The starting design is an 84-residue minibinder that lays its second and third helices against a Rikenellaceae protein containing a major tropism determinant N-terminal domain.

Target sequence: MKGRIQHPMYTAAALAAANPVLFAGEIVYESDTSRHKIGDGVKAWNALPYAGGGILRAISPPNE

Starting design: SSVKDAIKEAIEVLEKNLDKLDKEKEKNFKELLKEIKEALDKGDDHYRTHIQLIISIFEYLIKNADGIDKDKIKAIIDILKSYL

Here is the predicted structure of the unmutated complex.
Amino acid sequence: MKGRIQHPMYTAAALAAANPVLFAGEIVYESDTSRHKIGDGVKAWNALPYAGGGILRAISPPNE
Amino acid sequence: SSVKDAIKEAIEVLEKNLDKLDKEKEKNFKELLKEIKEALDKGDDHYRTHIQLIISIFEYLIKNADGIDKDKIKAIIDILKSYL
């Protein structure tokens, strides 16, 4: 059973050094920056974008 | 659990071999392994993510380090993958 999900967290430097390929849909946080990336099963960590960019929640939903 | 024990054993093997890498990689991989050990001690159960990171370090060793037992490391990777 899952209650609230806590995602795995590691420092940005450690993640950059290990440069893992994460499973598609897997979310990992940087413990020191509070940013995260979402694995795609193909690209290594350093090639993934940070998630959550470009969201304009305070004004209006983003155009889709 | 058996997966937790496998992760700890894999970490011990890595710790004995990180000095075969450049100082920057050795430092950052030691920090990552410390973070995984601390997480396990606190009851963290993100075993698959820990395993993916550990495998990434082992693969880096195979590619970049001299004087390592590559067959042993590949066998450890196979064991870790069995938990994914």
């Amino acid at each position: 059973m899952k209650g609230r999900i806590q995602h795995p967290m590691y420092t940005a430097a450690a993640l950059a050094a290990a440069n893992p390929v994460l499973f598609a849909g897997e979310i990992v946080y940087e413990s020191d920056t509070s940013r995260h990336k979402i694995g795609d099963g193909v690209k290594a960590w350093n090639a993934l974008p940070y998630a959550g960019g470009g969201i304009l929640r305070a004004i209006s939903p983003p155009n889709e | 659990s058996s997966v937790k024990d496998a992760i700890k054993e894999a970490i011990e093997v890595l710790e004995k071999n990180l000095d075969k890498l450049d100082k920057e990689k050795e430092k950052n991989f030691k920090e990552l392994l410390k973070e995984i050990k601390e997480a396990l001690d606190k009851g963290d159960d993100h075993y698959r993510t820990h395993i993916q990171l550990i495998i990434s370090i082992f693969e880096y060793l195979i590619k970049n380090a001299d004087g390592i037992d590559k067959d042993k490391i590949k066998a450890i990777i196979d064991i870790l993958k069995s938990y994914l």

The binder's second helix runs along the target's Tyr10, Thr11 and a short alanine-rich helix. Its third helix covers Pro8, Tyr10, the loop from Pro20 to Phe23, and Glu26 on a strand. All structures and binding changes here are computed predictions, not measurements.

## Gln52Ala

The Gln52Ala mutant is predicted to bind far worse. In the binder's third helix, Gln52 lies against the target's Leu22 and Phe23 and hydrogen-bonds to Glu26 and the Phe23 backbone. Alanine only grazes Pro20 and Val21, and hydrogen bonds from binder residues Lys25 and His46 also disappear. The glutamine probably anchors this region, and it stays.

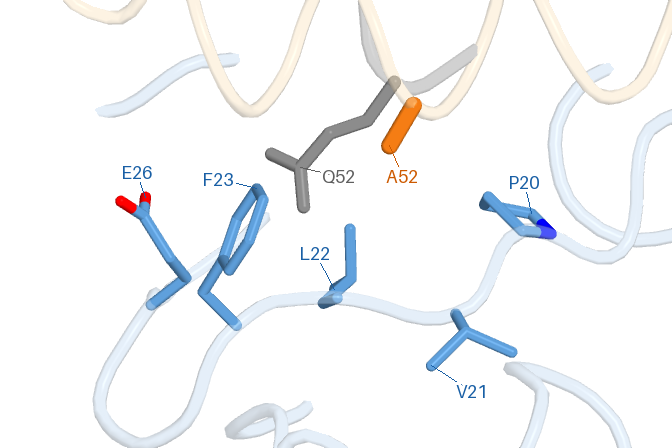
Gln52Ala near target residues Pro20 to Phe23 and Glu26, with the old side chain gray, the new one orange and the target's residues blue. Each close-up shows one of several predicted models, with close polar atoms joined by dashes; the text goes by what most predictions agree on, which may be fewer bonds.

## Asp44Glu

With Asp44Glu, the modelled interaction gains strength over the starting design. Asp44, in a binder loop, has no lasting target contact, while the longer glutamate just reaches the target's Gln6. So light a touch hardly explains the gain. The swap is kept.

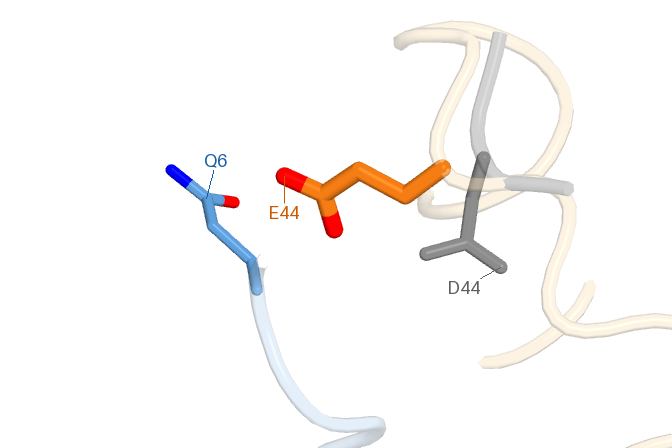
Asp44Glu beside the target's Gln6.

## Glu31Val

Glu31Val gives a stronger predicted binder and is carried forward. In the second helix, Glu31 brushes the target's Thr11, and valine brushes Ala14 as well. A nonpolar side chain may suit these methyl-bearing neighbours, though the contacts remain faint.

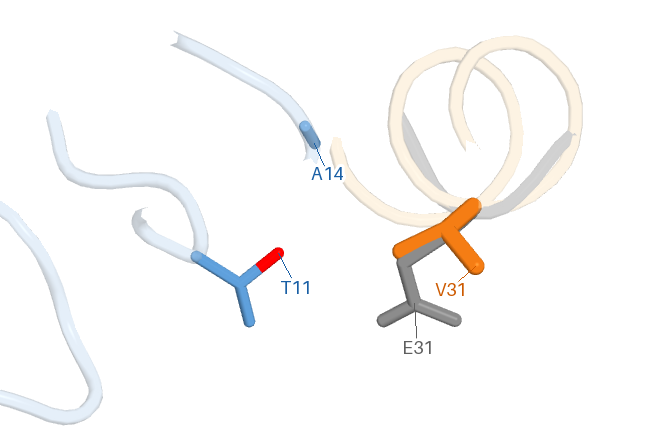
Glu31Val with the target's Thr11 and Ala14.

## Thr49Val and Leu84Phe

This double mutant is expected to bind better, and both swaps join the best design so far. In the third helix, Val49 retains threonine's contacts with the target's Pro8 and Tyr10, gives up its hydrogen bond to Glu26 and reaches Val28. The binder's Arg48 now forms a salt bridge with Glu26. At the binder's C-terminus, Phe84 rests on the target's Phe23, as leucine did. Snugger nonpolar packing is plausible at either position, but neither swap can be credited alone.

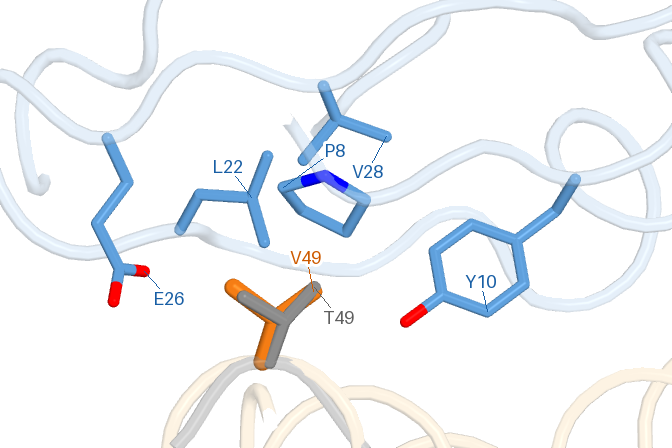
Thr49Val among the target's Pro8, Tyr10, Leu22, Glu26 and Val28.

## Val49Leu and Gln52Trp

With Val49Leu and Gln52Trp, the predicted interaction loses a great deal of strength, and the pair is dropped. No reliable bound arrangement emerges, so the new contacts are unknown. Both swaps add bulk to the third helix, and tryptophan cannot reproduce glutamine's amide bonding. Either could be responsible.

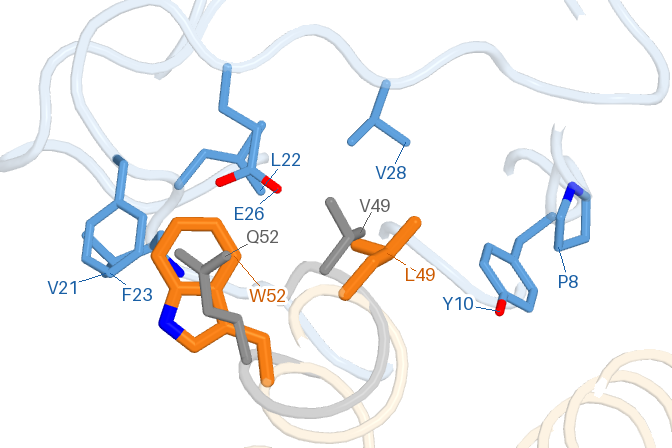
Val49Leu and Gln52Trp with the target's Pro8, Tyr10, Leu22, Phe23, Glu26 and Val28.

## Val49Lys

Val49Lys leaves a much weaker predicted binder, again with no trustworthy placement on the target. Valine nestles among the target's Pro8, Tyr10 and Val28. A long, charged side chain probably fits this nonpolar patch badly, even with Glu26 nearby. Valine stays.

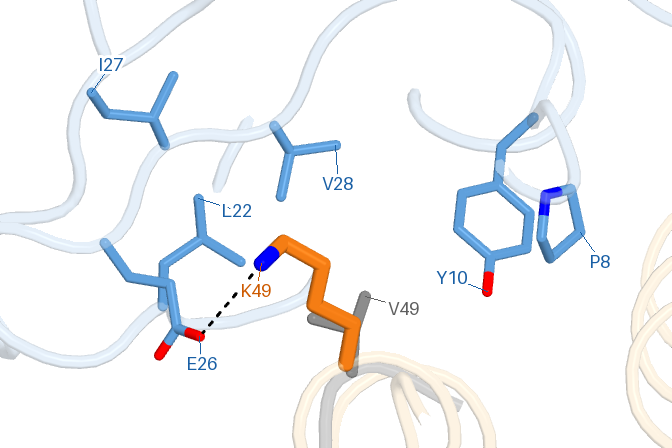
Val49Lys near the target's Pro8, Tyr10, Glu26 and Val28.

## Glu35Asp

The Glu35Asp mutant binds worse in the prediction and is set aside. From the second helix, Glu35 touches the target's Tyr10 and Thr11, hydrogen-bonding to the threonine's backbone and side chain. Aspartate keeps only the Tyr10 contact. On the binder, Val49 and His50 lose their packing against that ring while Ile36 moves closer. With the charge unchanged, shorter reach is the likely cause.

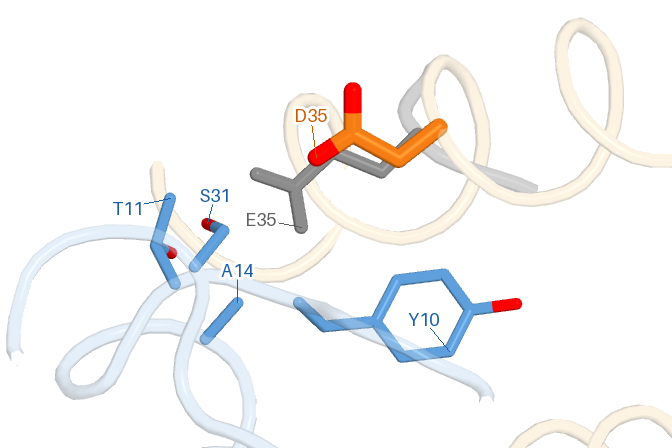
Glu35Asp with the target's Tyr10, Thr11, Ala14 and Ser31.

## Ile36Ser

Ile36Ser sharply weakens the modelled interaction, so isoleucine remains. In the best design so far, this second-helix residue only skims the target's Tyr10. Serine adds a hydrogen bond to it, but the binder's Glu35 loosens its hold on Thr11 and Val49 slips off Tyr10. Isoleucine's bulk may support these neighbours in a way that a new hydrogen bond cannot replace.

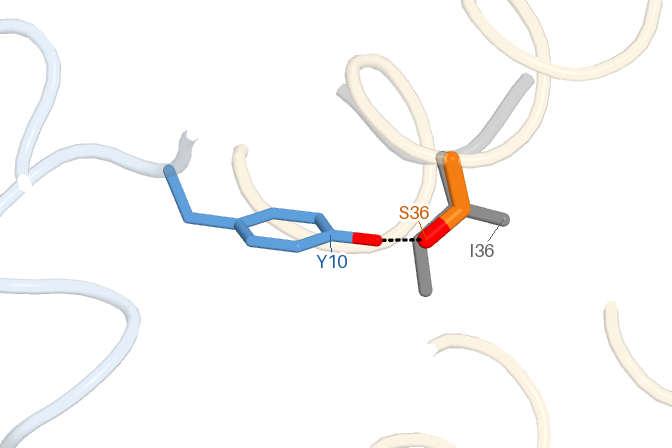
Ile36Ser beside the target's Tyr10.

## Arg48Asn

Arg48Asn leaves predicted binding about the same and is not adopted. In the third helix, Arg48 leans on the target's Phe23 and pairs with Glu26, whereas asparagine scarcely reaches either. The salt bridge therefore seems dispensable, perhaps because the binder's Gln52 already engages Glu26.

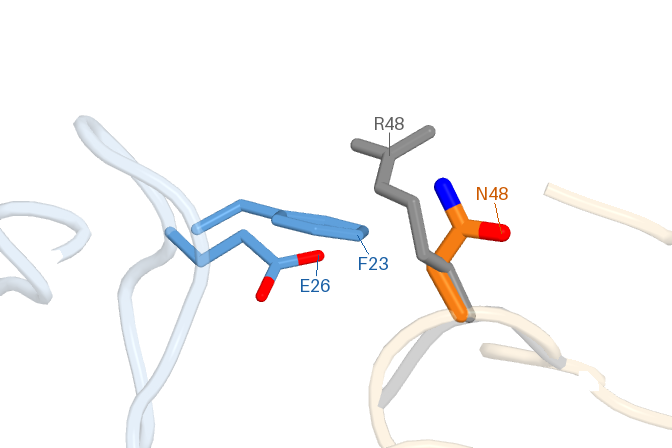
Arg48Asn with the target's Phe23 and Glu26.

## Leu53Phe

The Leu53Phe mutant is computed to bind far worse. Leu53, in the third helix, sits against the target's Tyr10 and Pro20. Phenylalanine keeps these contacts and adds Leu15 and Val28, so lost contacts cannot explain the drop. The rigid ring may crowd a space that leucine already fills. Leucine is retained.

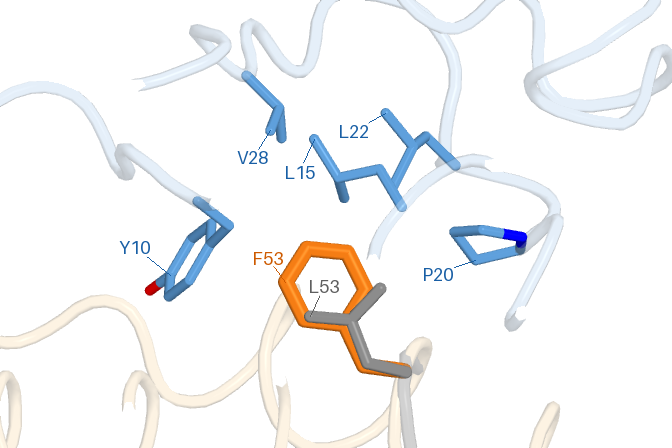
Leu53Phe among the target's Tyr10, Leu15, Pro20, Leu22 and Val28.

## Lys25Glu

With Lys25Glu, the predicted interaction falls far below that of the best design so far, and the swap is discarded. Lys25, in the second helix, donates a hydrogen bond to the backbone of the target's Ala17. Glutamate makes no persistent contact. An exposed backbone carbonyl welcomes a positive donor and would tend to repel a carboxylate, which likely explains the loss.

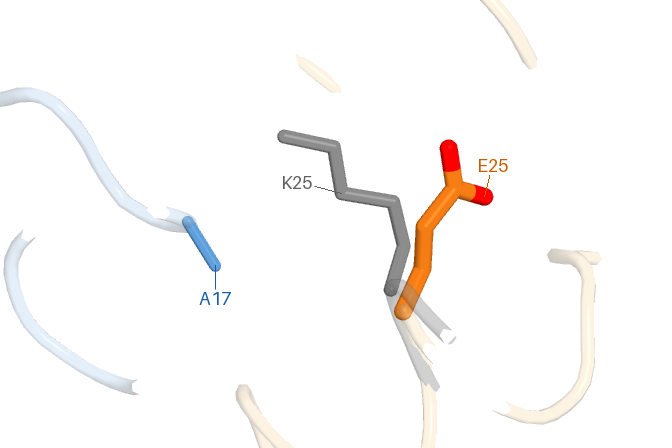
Lys25Glu near the target's Ala17.

## Lys25Asp and Arg48Lys

Together, Lys25Asp and Arg48Lys make a much weaker predicted binder, and neither is kept. Asp25 loses the bond to the target's Ala17, while Lys48 stays on Phe23 without the Glu26 salt bridge. Position 25 is the likelier cause, since an acid there was costly alone and Arg48Asn changed little, but this mutant cannot separate the swaps.

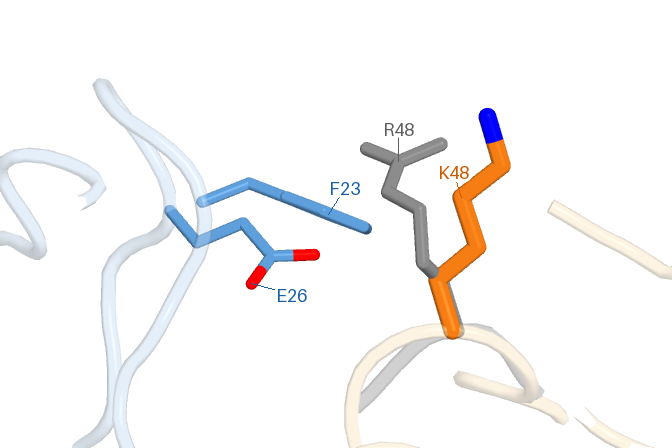
Arg48Lys with the target's Phe23 and Glu26.

## Gln52Phe

The Gln52Phe mutant is expected to bind far worse. Phenylalanine preserves the packing against the target's Leu22 and Phe23 but cannot hydrogen-bond to Glu26 or the Phe23 backbone. Alongside the alanine result, this suggests that the site needs the amide's polar bonds and that bulk is no substitute. Gln52 stays.

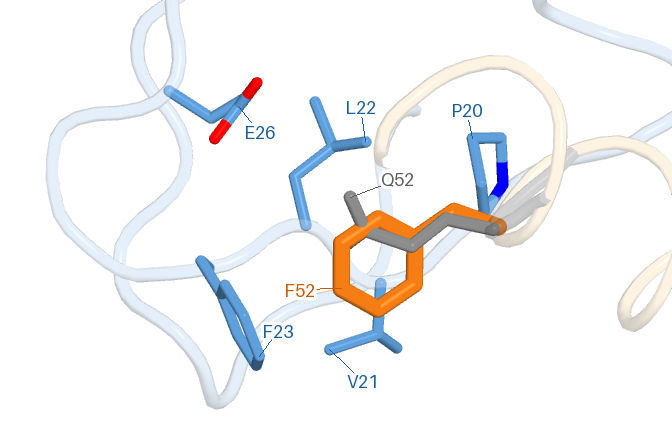
Gln52Phe near target residues Pro20 to Phe23 and Glu26.

## Asn28Gln

With Asn28Gln, the modelled interaction roughly keeps its strength. Either amide in this second-helix position touches the target's Ala13 and Ala17, and glutamine adds a hydrogen bond to the Ala14 backbone. That bond may merely offset the cost of ordering a longer side chain. Asn28 remains.

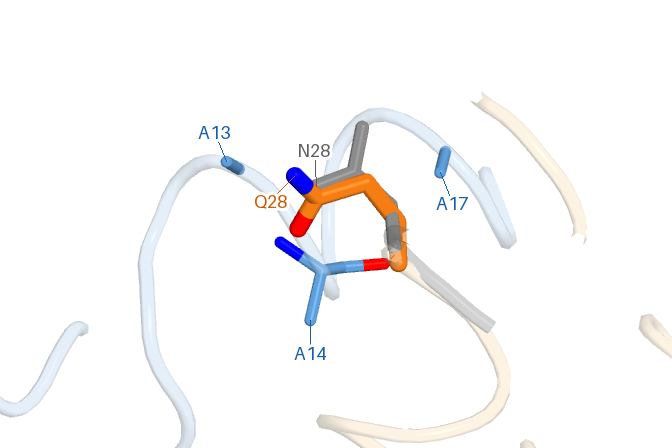
Asn28Gln along the target's Ala13, Ala14 and Ala17.

## His50Met

His50Met yields a binder predicted to be about equally good and is not carried forward. His50, in the third helix, touches and hydrogen-bonds to the target's Tyr10, which methionine only grazes. The binder's His46 leaves Gln6 and His7 to bond with Tyr10, and Ile36 closes on the ring as Val49 withdraws. This reshuffling may compensate for the missing histidine.

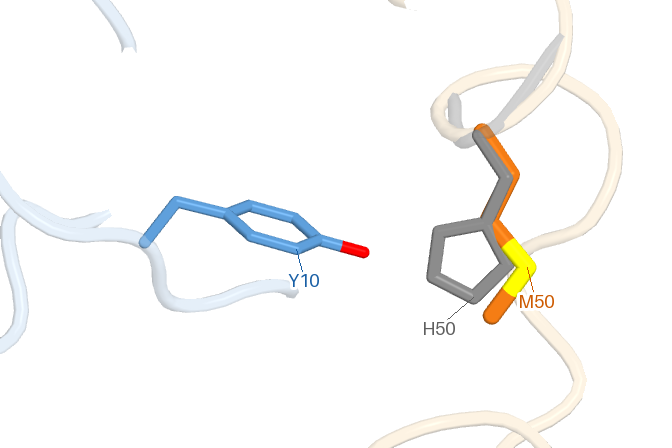
His50Met beside the target's Tyr10.

## His46Trp and Arg48Lys

This double mutant is predicted to bind worse and is dropped. In the binder's loop, Trp46 covers the target's Gln6, His7 and Pro8 but lacks histidine's hydrogen bond to the Gln6 backbone. Lys48 again loses the salt bridge, and Val49 now touches the target's Glu26. The tolerance of Arg48Asn points toward the tryptophan, though neither swap is tested alone.

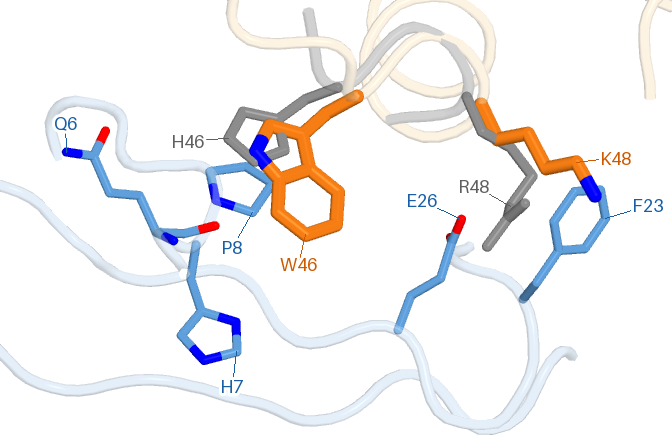
His46Trp and Arg48Lys with the target's Gln6, His7, Pro8, Phe23 and Glu26.

## The final design

The best design overall combines Glu31Val, Asp44Glu, Thr49Val and Leu84Phe. It is predicted to bind far better than the starting design, with a confidently modelled interface.

Final design: SSVKDAIKEAIEVLEKNLDKLDKEKEKNFKVLLKEIKEALDKGEDHYRVHIQLIISIFEYLIKNADGIDKDKIKAIIDILKSYF

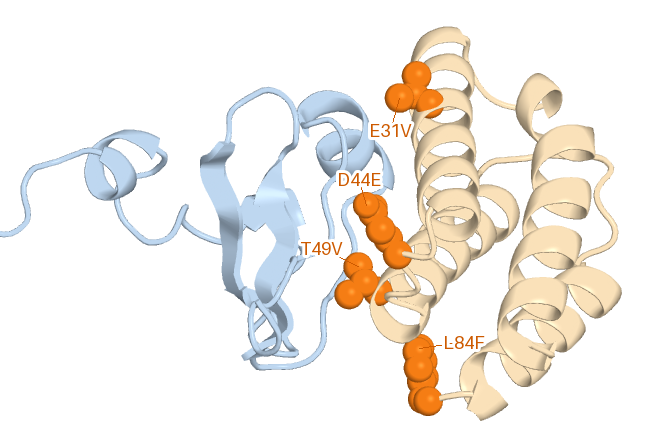
The whole final complex, with the target pale blue, the binder pale orange and the side chains that differ from the start as orange spheres.

## What this target wants

The predictions favor a closely fitted nonpolar centre around the target's Pro8, Tyr10, Pro20 and Val28. On the binder, that means a compact residue such as valine at 49 and leucine at 53, with Ile36 in support. Phe29 and Leu32 cover the target's alanine-rich helix and Phe84 meets its Phe23, though none is tested alone.

Around this centre, the predictions favor polar side chains with the right reach: Lys25 for the target's Ala17 backbone, Glu35 for Thr11, Gln52 for Glu26 and the Phe23 backbone, and possibly His46 for the Gln6 backbone. At the binder's fringe they prefer Val31 and Glu44, while positions 28, 48 and 50 each tolerate a substitute.

They disfavor an acid at 25, a shorter side chain at 35, serine at 36, lysine at 49, loss of the amide at 52 and an aromatic ring at 53. Extra contacts alone do not ensure better predicted binding.